Target, an RNA-binding protein from Cyanobacteriota: MAEAQWQRGKEWLERALALMGIPVAVKAPSAELVAACDAEAQWLVIDEMALTQQQLESLLGADGAPLDALQYWANTLLNQGLAPDAQSAYAIELNGYRQRRQQQLQELAERVAQQVRETGQESYIESLSSAERRQVHTWLKQYRDLETYSRGQEPNRYLAVRYRPERNPA

Starting design, a 69-residue minibinder: SNVEELKAQVVQLMWKLLVLAAKKGADPKEMDALMEKFGEKLKDKLSEKELKEIIKEIKKKIKKVKKKN

Folding the sequences together gives this model.
Amino acid sequence: MAEAQWQRGKEWLERALALMGIPVAVKAPSAELVAACDAEAQWLVIDEMALTQQQLESLLGADGAPLDALQYWANTLLNQGLAPDAQSAYAIELNGYRQRRQQQLQELAERVAQQVRETGQESYIESLSSAERRQVHTWLKQYRDLETYSRGQEPNRYLAVRYRPERNPA
Amino acid sequence: SNVEELKAQVVQLMWKLLVLAAKKGADPKEMDALMEKFGEKLKDKLSEKELKEIIKEIKKKIKKVKKKN
Repeated sequence: MAEAQWQRGKEWLERALALMGIPVAVKAPSAELVAACDAEAQWLVIDEMALTQQQLESLLGADGAPLDALQYWANTLLNQGLAPDAQSAYAIELNGYRQRRQQQLQELAERVAQQVRETGQESYIESLSSAERRQVHTWLKQYRDLETYSRGQEPNRYLAVRYRPERNPA
Repeated sequence: SNVEELKAQVVQLMWKLLVLAAKKGADPKEMDALMEKFGEKLKDKLSEKELKEIIKEIKKKIKKVKKKN
């Protein structure tokens, strides 16, 4: 079941890339990728060794937008018409981009948490997408002394981080 | 103005259209149909005239998608 879903995603993505002028194979995720990221997603890894530098830059753009567009397209088409329990989350990786971005966001969240603890003052993280704000929020929830919430309106929406009262559960 | 340069321009515009359409929340079936239409044509041996017509068509689609919202 999971192998069939992955194979369908692989075939779809290889066709989409070929149609978009970049015929390249899709390979299985490494053990490191699965361990570091969402292990339940169907990871479709574009084989960067077969890409020219120009092709690599086209797929990543300035902010990963082409890769995100492919991922949006895959998730929507491959799950269309399926019952919720038959659906899969598809994630598309290229050249470690998702892992590096995830690490960057985690490091940013930790720096902001440290800043709040050192100053006692509310701190802000700007220039994150809605998805990135959710990711940082999720990571910061593990810190029982902190709370986060979004403020403002797009395009100026930001994530606020501050202390929250901690009640002793005993 | 060679055929390979025009093919590269078509590819570049197709990626631009894909990114823009995704940001605007376009219907995935519409996205698939557009990429099939243009991508399959690129497998054929196309003249400069045909490639220039494809470029104009993609640019028109990009303009139309930009006006949504």

The site is a largely nonpolar, helical surface that includes target L19, M20, L59, P66, A69, L70, Y72, W73 and L77, with the charged target R15 to one side. The binder meets it with its first two helices and the loop between them. All structures and changes in binding described here are computed, not measured. Each design is compared with the template, meaning the best design up to that point, and residues belong to the binder unless marked as the target's.

The first design combines W15L, A21Q and A22K in helix 1. In the template, W15 lies against target L17, M20, I22, L59, P66 and L70 and hydrogen-bonds to the target M20 backbone. A21 has no persistent contact, and A22 rests on target A69 and Y72. The variant shows far poorer predicted binding, with no reliable pose. Leucine cannot reproduce the breadth or hydrogen bond of the indole, but the loss cannot be assigned to any one substitution.

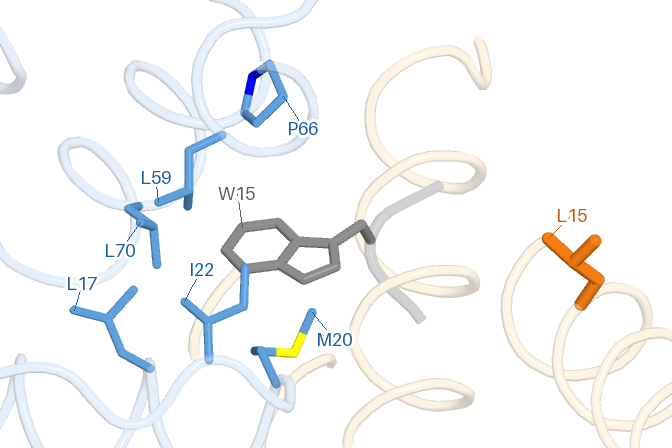
W15L is laid onto the template pose near target M20, L59, P66 and L70, with the old side chain gray, the new one orange and target residues blue. Only one of the repeated predictions is pictured each time, with dashes for its possible hydrogen bonds; some don't hold up in repeat predictions, and the text doesn't count them.

L18A shortens a helix 1 side chain that sits among target M20, A69, L70 and W73. Its predicted effect is to weaken binding severely, and the binder can no longer be placed with confidence. A methyl group probably leaves a gap in the middle of the hydrophobic interface that leucine fills.

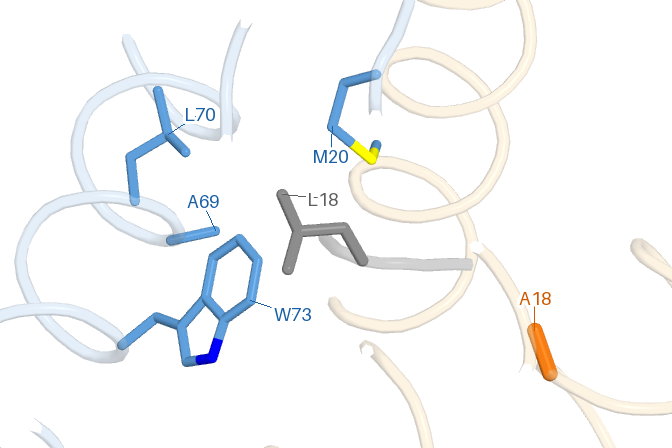
L18A is overlaid on the template pose with target M20, A69, L70 and W73.

D32E, E36K and G39K change helix 2, where D32 touches target W73, E36 forms a salt bridge with target R15, and G39 grazes target L19. Together they appear very harmful to modelled binding, and no dependable pose emerges. Putting lysine in place of an acid that pairs with arginine plausibly turns attraction into repulsion, although the other substitutions may contribute.

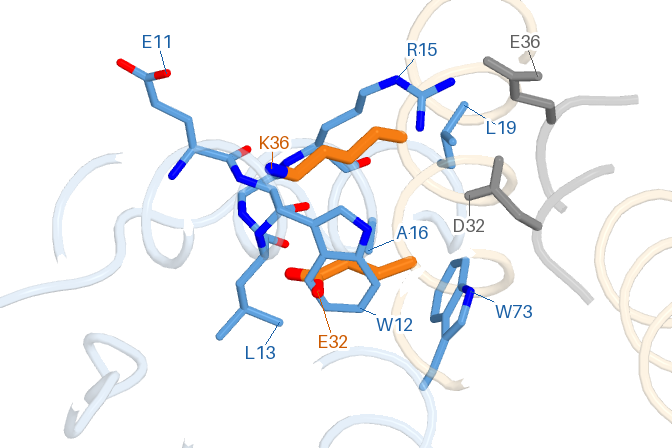
D32E and E36K are superimposed on the template pose near target R15, L19 and W73.

M35R replaces a helix 2 methionine that lies between target M20 and W73. The mutant is expected to bind less avidly than the template. The binder adopts a different pose, in which R35 contacts target A69, Y72 and W73 and makes a backbone hydrogen bond with the last of these. The shift suggests that the original nonpolar niche accommodates a charge poorly, and that the new contacts do not compensate.

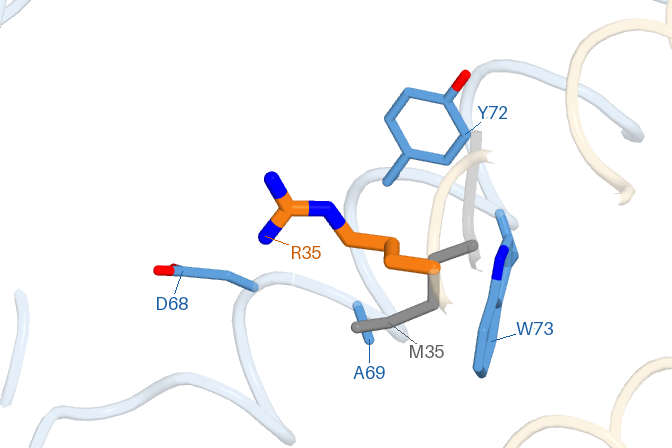
M35R is shown near target D68, A69, Y72 and W73, with the template laid onto the variant's pose.

The next design carries P28S, K29R and G39A in helix 2. P28 rests against target T76 and L77, while K29 and G39 only brush target Q80 and L19, respectively. This variant shows much poorer computed binding and lacks a trustworthy pose. Serine gives up both the nonpolar ring of proline and its restraint on the start of the helix, a possible cause that this combination does not isolate.

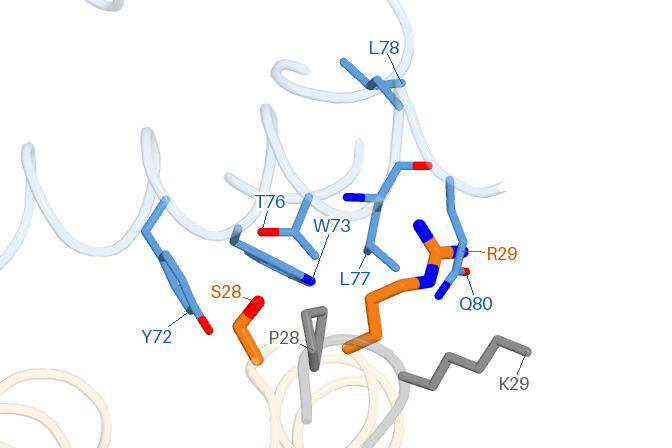
P28S and K29R are placed on the template pose beside target W73, T76, L77 and Q80.

M14K, P28M and K29E alter the helix 1 contact with target M20, the proline contact with target T76 and L77, and the marginal contact with target Q80. Their joint effect is to weaken predicted binding greatly, leaving the pose undetermined. Lysine brings charge to a nonpolar contact, and methionine lacks the rigidity of proline. Either could matter, as could the charge reversal at position 29.

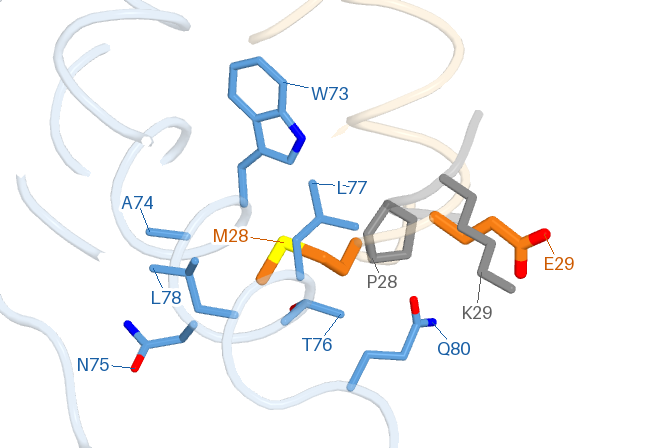
P28M and K29E are overlaid on the template pose near target W73, T76, L77 and Q80.

M35V places a short, β-branched side chain where methionine reaches target M20 and W73. The substitution seems to hurt predicted binding badly, and no convincing pose is found. Hydrophobicity alone is apparently insufficient here: valine may be too short to reach the target, and it is also less favorable in a helix.

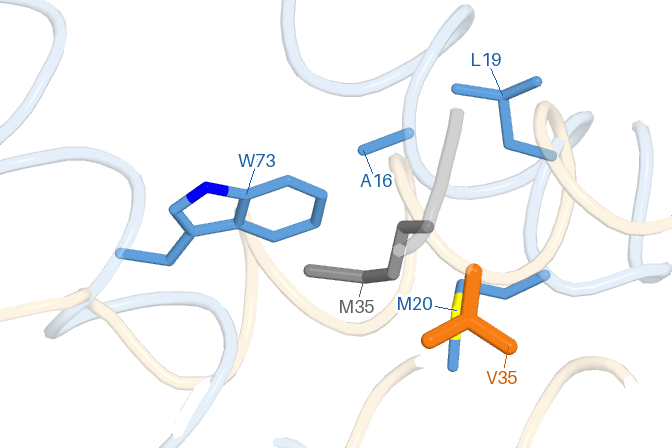
M35V is set on the template pose with target A16, L19, M20 and W73.

A8N, V11T and M35L are introduced together. In helix 1, A8 has no lasting target contact and V11 skims target M20 and G21, while in helix 2, M35 touches target M20 and W73. The mutant should bind more avidly than the template, according to the prediction, and becomes the new template with all three substitutions.

L35 now lies against target L19 and M20, whereas N8 and T11 only graze target Q54 and M20, respectively. Target W73 gains contacts with A21 and A22 and a backbone hydrogen bond with L18. D32 loses its contact with target W73, as do W15 with target I22 and M31 with target Y72. Leucine is uncharged, longer than valine and well suited to a helix, so it may let the interface settle differently, but its share of the gain is not established.

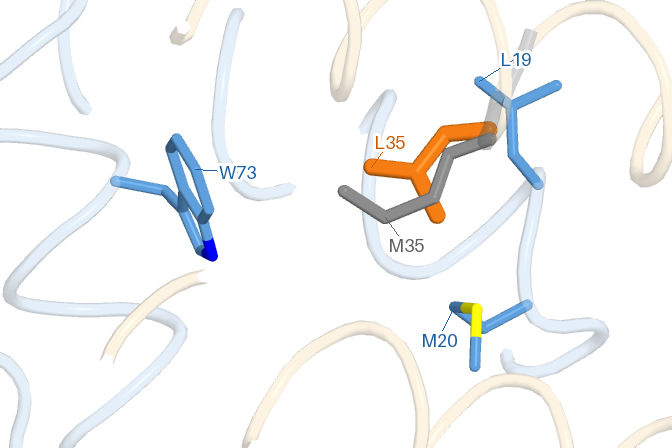
M35L is shown with target L19, M20 and W73.

M14P, L18Q and E36Y replace, in turn, the methionine against target M20, the leucine against target W73 and the glutamate paired with target R15. The variant shows far poorer predicted binding, without a credible pose. Each substitution has a plausible cost: proline disrupts a helix, glutamine makes a hydrophobic contact polar, and tyrosine cannot form the salt bridge.

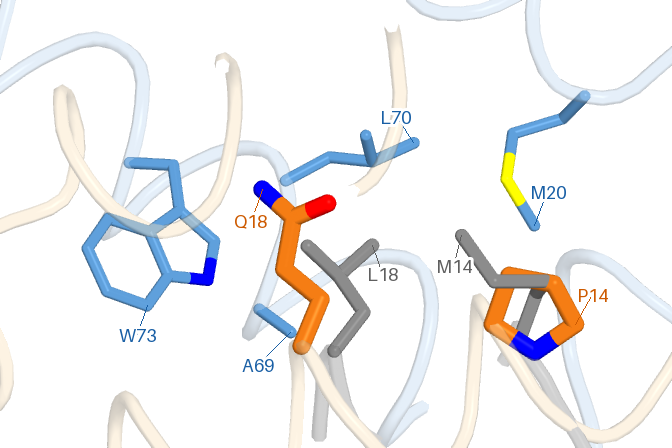
L18Q and M14P are superimposed on the template pose near target M20, A69, L70 and W73.

G25A and D27N modify the connecting loop, whose original residues lightly touch target Y72 and W73, and E40K replaces a helix 2 glutamate lying against target L19. In the computation, they weaken binding sharply and yield no reliable pose. The modest contacts involved do not explain so large a loss. The turn may need glycine's backbone freedom, or the shift toward positive charge may be unfavorable.

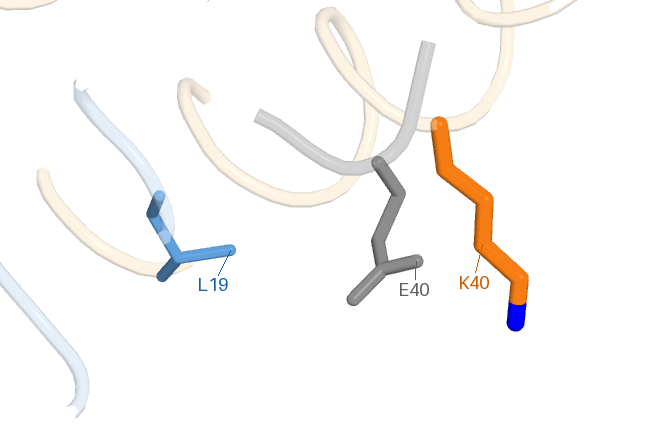
E40K is laid onto the template pose beside target L19.

D32F, L35F and E36L make helix 2 more hydrophobic. In the template, D32 touches target L77, L35 touches target L19 and M20, and E36 pairs with target R15. The combination appears strongly detrimental to modelled binding, and the binder's placement becomes uncertain. Two added aromatic rings may crowd the interface, while the loss of both acids removes negative charge near target R15.

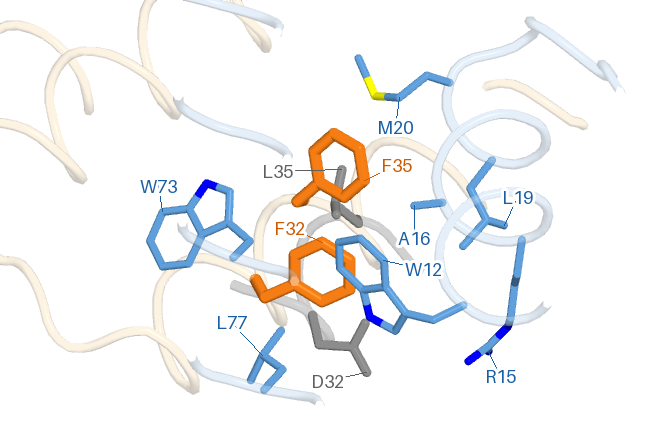
D32F and L35F are shown with target W12, R15, L19, M20, W73 and L77.

M14L exchanges the helix 1 methionine that contacts target M20 for a branched residue of similar size. This mutant is expected to bind less avidly than the template. L14 still touches target M20, so the contacts do not account for the difference. The flexible, unbranched methionine may simply fit more closely.

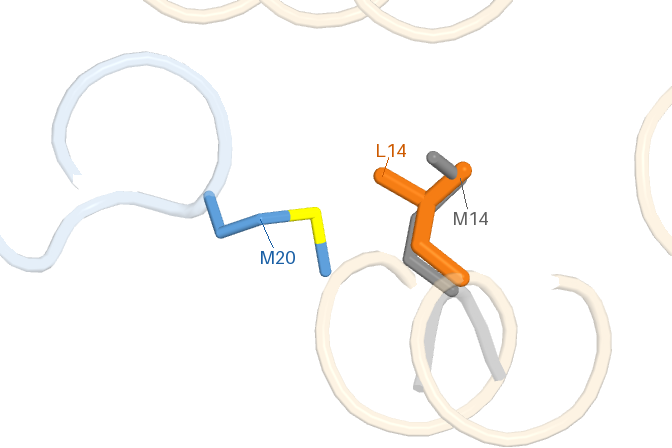
M14L is shown next to target M20.

A22K lengthens a helix 1 side chain that rests on target A69, Y72 and W73. The variant shows better predicted binding and is carried forward as the template. K22 keeps the same partners, and T11 gains a hydrogen bond to the target M20 backbone. The lysine's methylene chain probably covers more of the aromatic surface while its amine stays exposed, perhaps helped by the nearby target D68. This suggests that A22K was not the liability in the first design, although the template then was different.

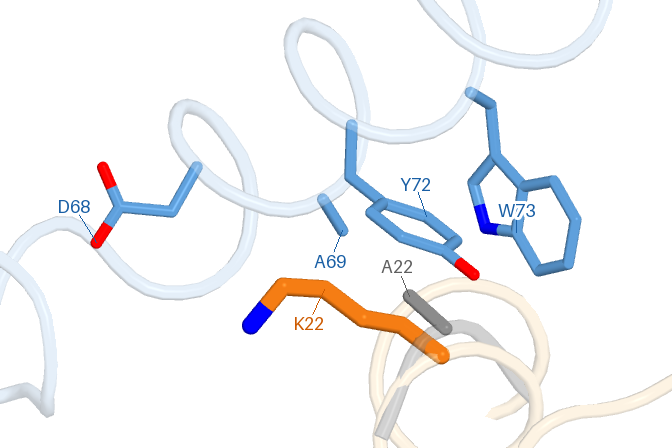
A22K is shown with target D68, A69, Y72 and W73.

W15I, K22Y and D32M span both interface helices. W15 lies against target M20, L59, P66 and L70, and K22 against target A69, Y72 and W73, while D32 touches target L77 and now forms a salt bridge with target R15. Their net effect is to leave predicted binding about as it is, and the template is retained.

I15 reaches only target S58 and P66, Y22 contacts target D68, A69 and Y72, and M32 contacts target W12 and L77. L18 loses its backbone hydrogen bond with target W73 but picks up target A69 and L70, and T11 picks up target I22. The new packing may offset the losses, so the tryptophan appears replaceable, at least in this combination.

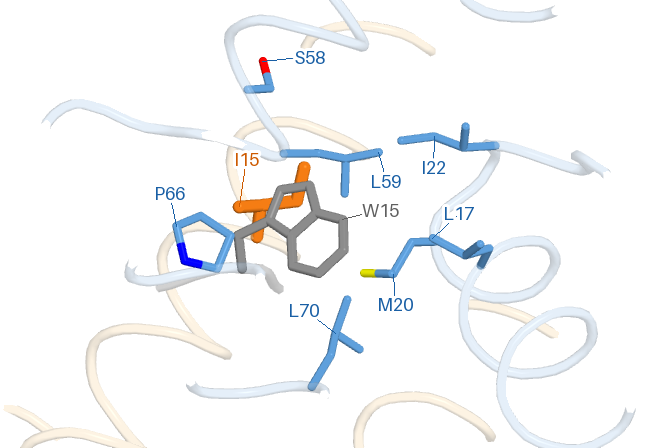
W15I is shown among target M20, S58, L59, P66 and L70.

I55V removes a methyl group from a helix 3 residue with no persistent target contact. It seems not to matter for computed binding, and the template stays the same. V55 is likewise away from the interface, where such a conservative change is presumably easy to absorb.

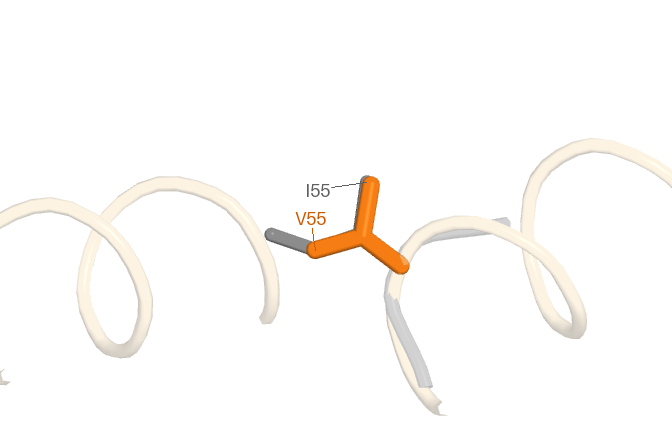
I55V is shown with no target residue close enough to be drawn.

A21Q enlarges the helix 1 alanine that sits against target W73. The mutant is predicted to bind far less avidly than the template and has no dependable pose, so it is not adopted. A larger, polar side chain probably cannot fit so close to the indole ring. The same substitution may have contributed to the loss in the first design.

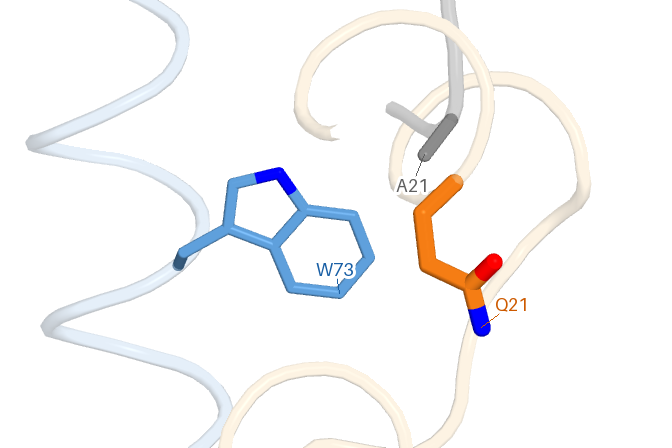
A21Q is overlaid on the template pose beside target W73.

The best design overall carries A8N, V11T, A22K and M35L. It has a confidently modelled interface and is predicted to bind far better than the starting design.

Its sequence is: SNVEELKNQVTQLMWKLLVLAKKKGADPKEMDALLEKFGEKLKDKLSEKELKEIIKEIKKKIKKVKKKN

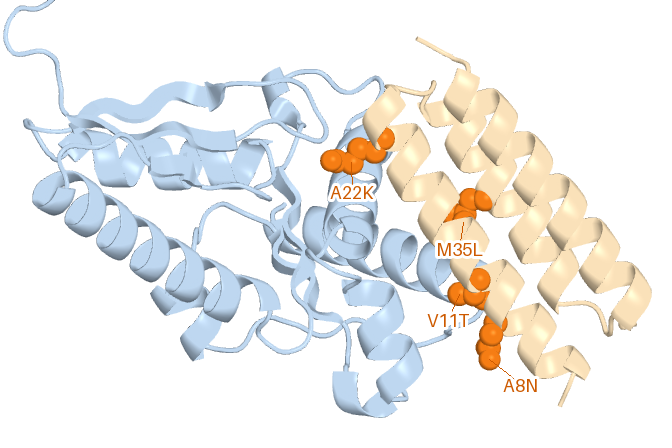
The final complex is shown with the target pale blue, the binder pale orange and the side chains that differ from the start as orange spheres.

The predictions favor a binder that fits closely around target M20 and W73. On the W73 side, they favor leucine at position 18, a small residue at 21 and a long side chain such as lysine at 22, with P28 and M31 completing the contact. Around target M20, they favor methionine over leucine at 14 and a nonpolar residue of leucine's reach at 35, with T11 supplying a hydrogen bond. W15 and V19 cover the patch around target P66, although position 15 has some latitude. Acids at 32 and 36 complement target R15, and every design that replaces E36 or P28 fares much worse, though always alongside other substitutions. The clearest changes to avoid are shortening L18, placing glutamine at 21, and putting arginine or valine at 35.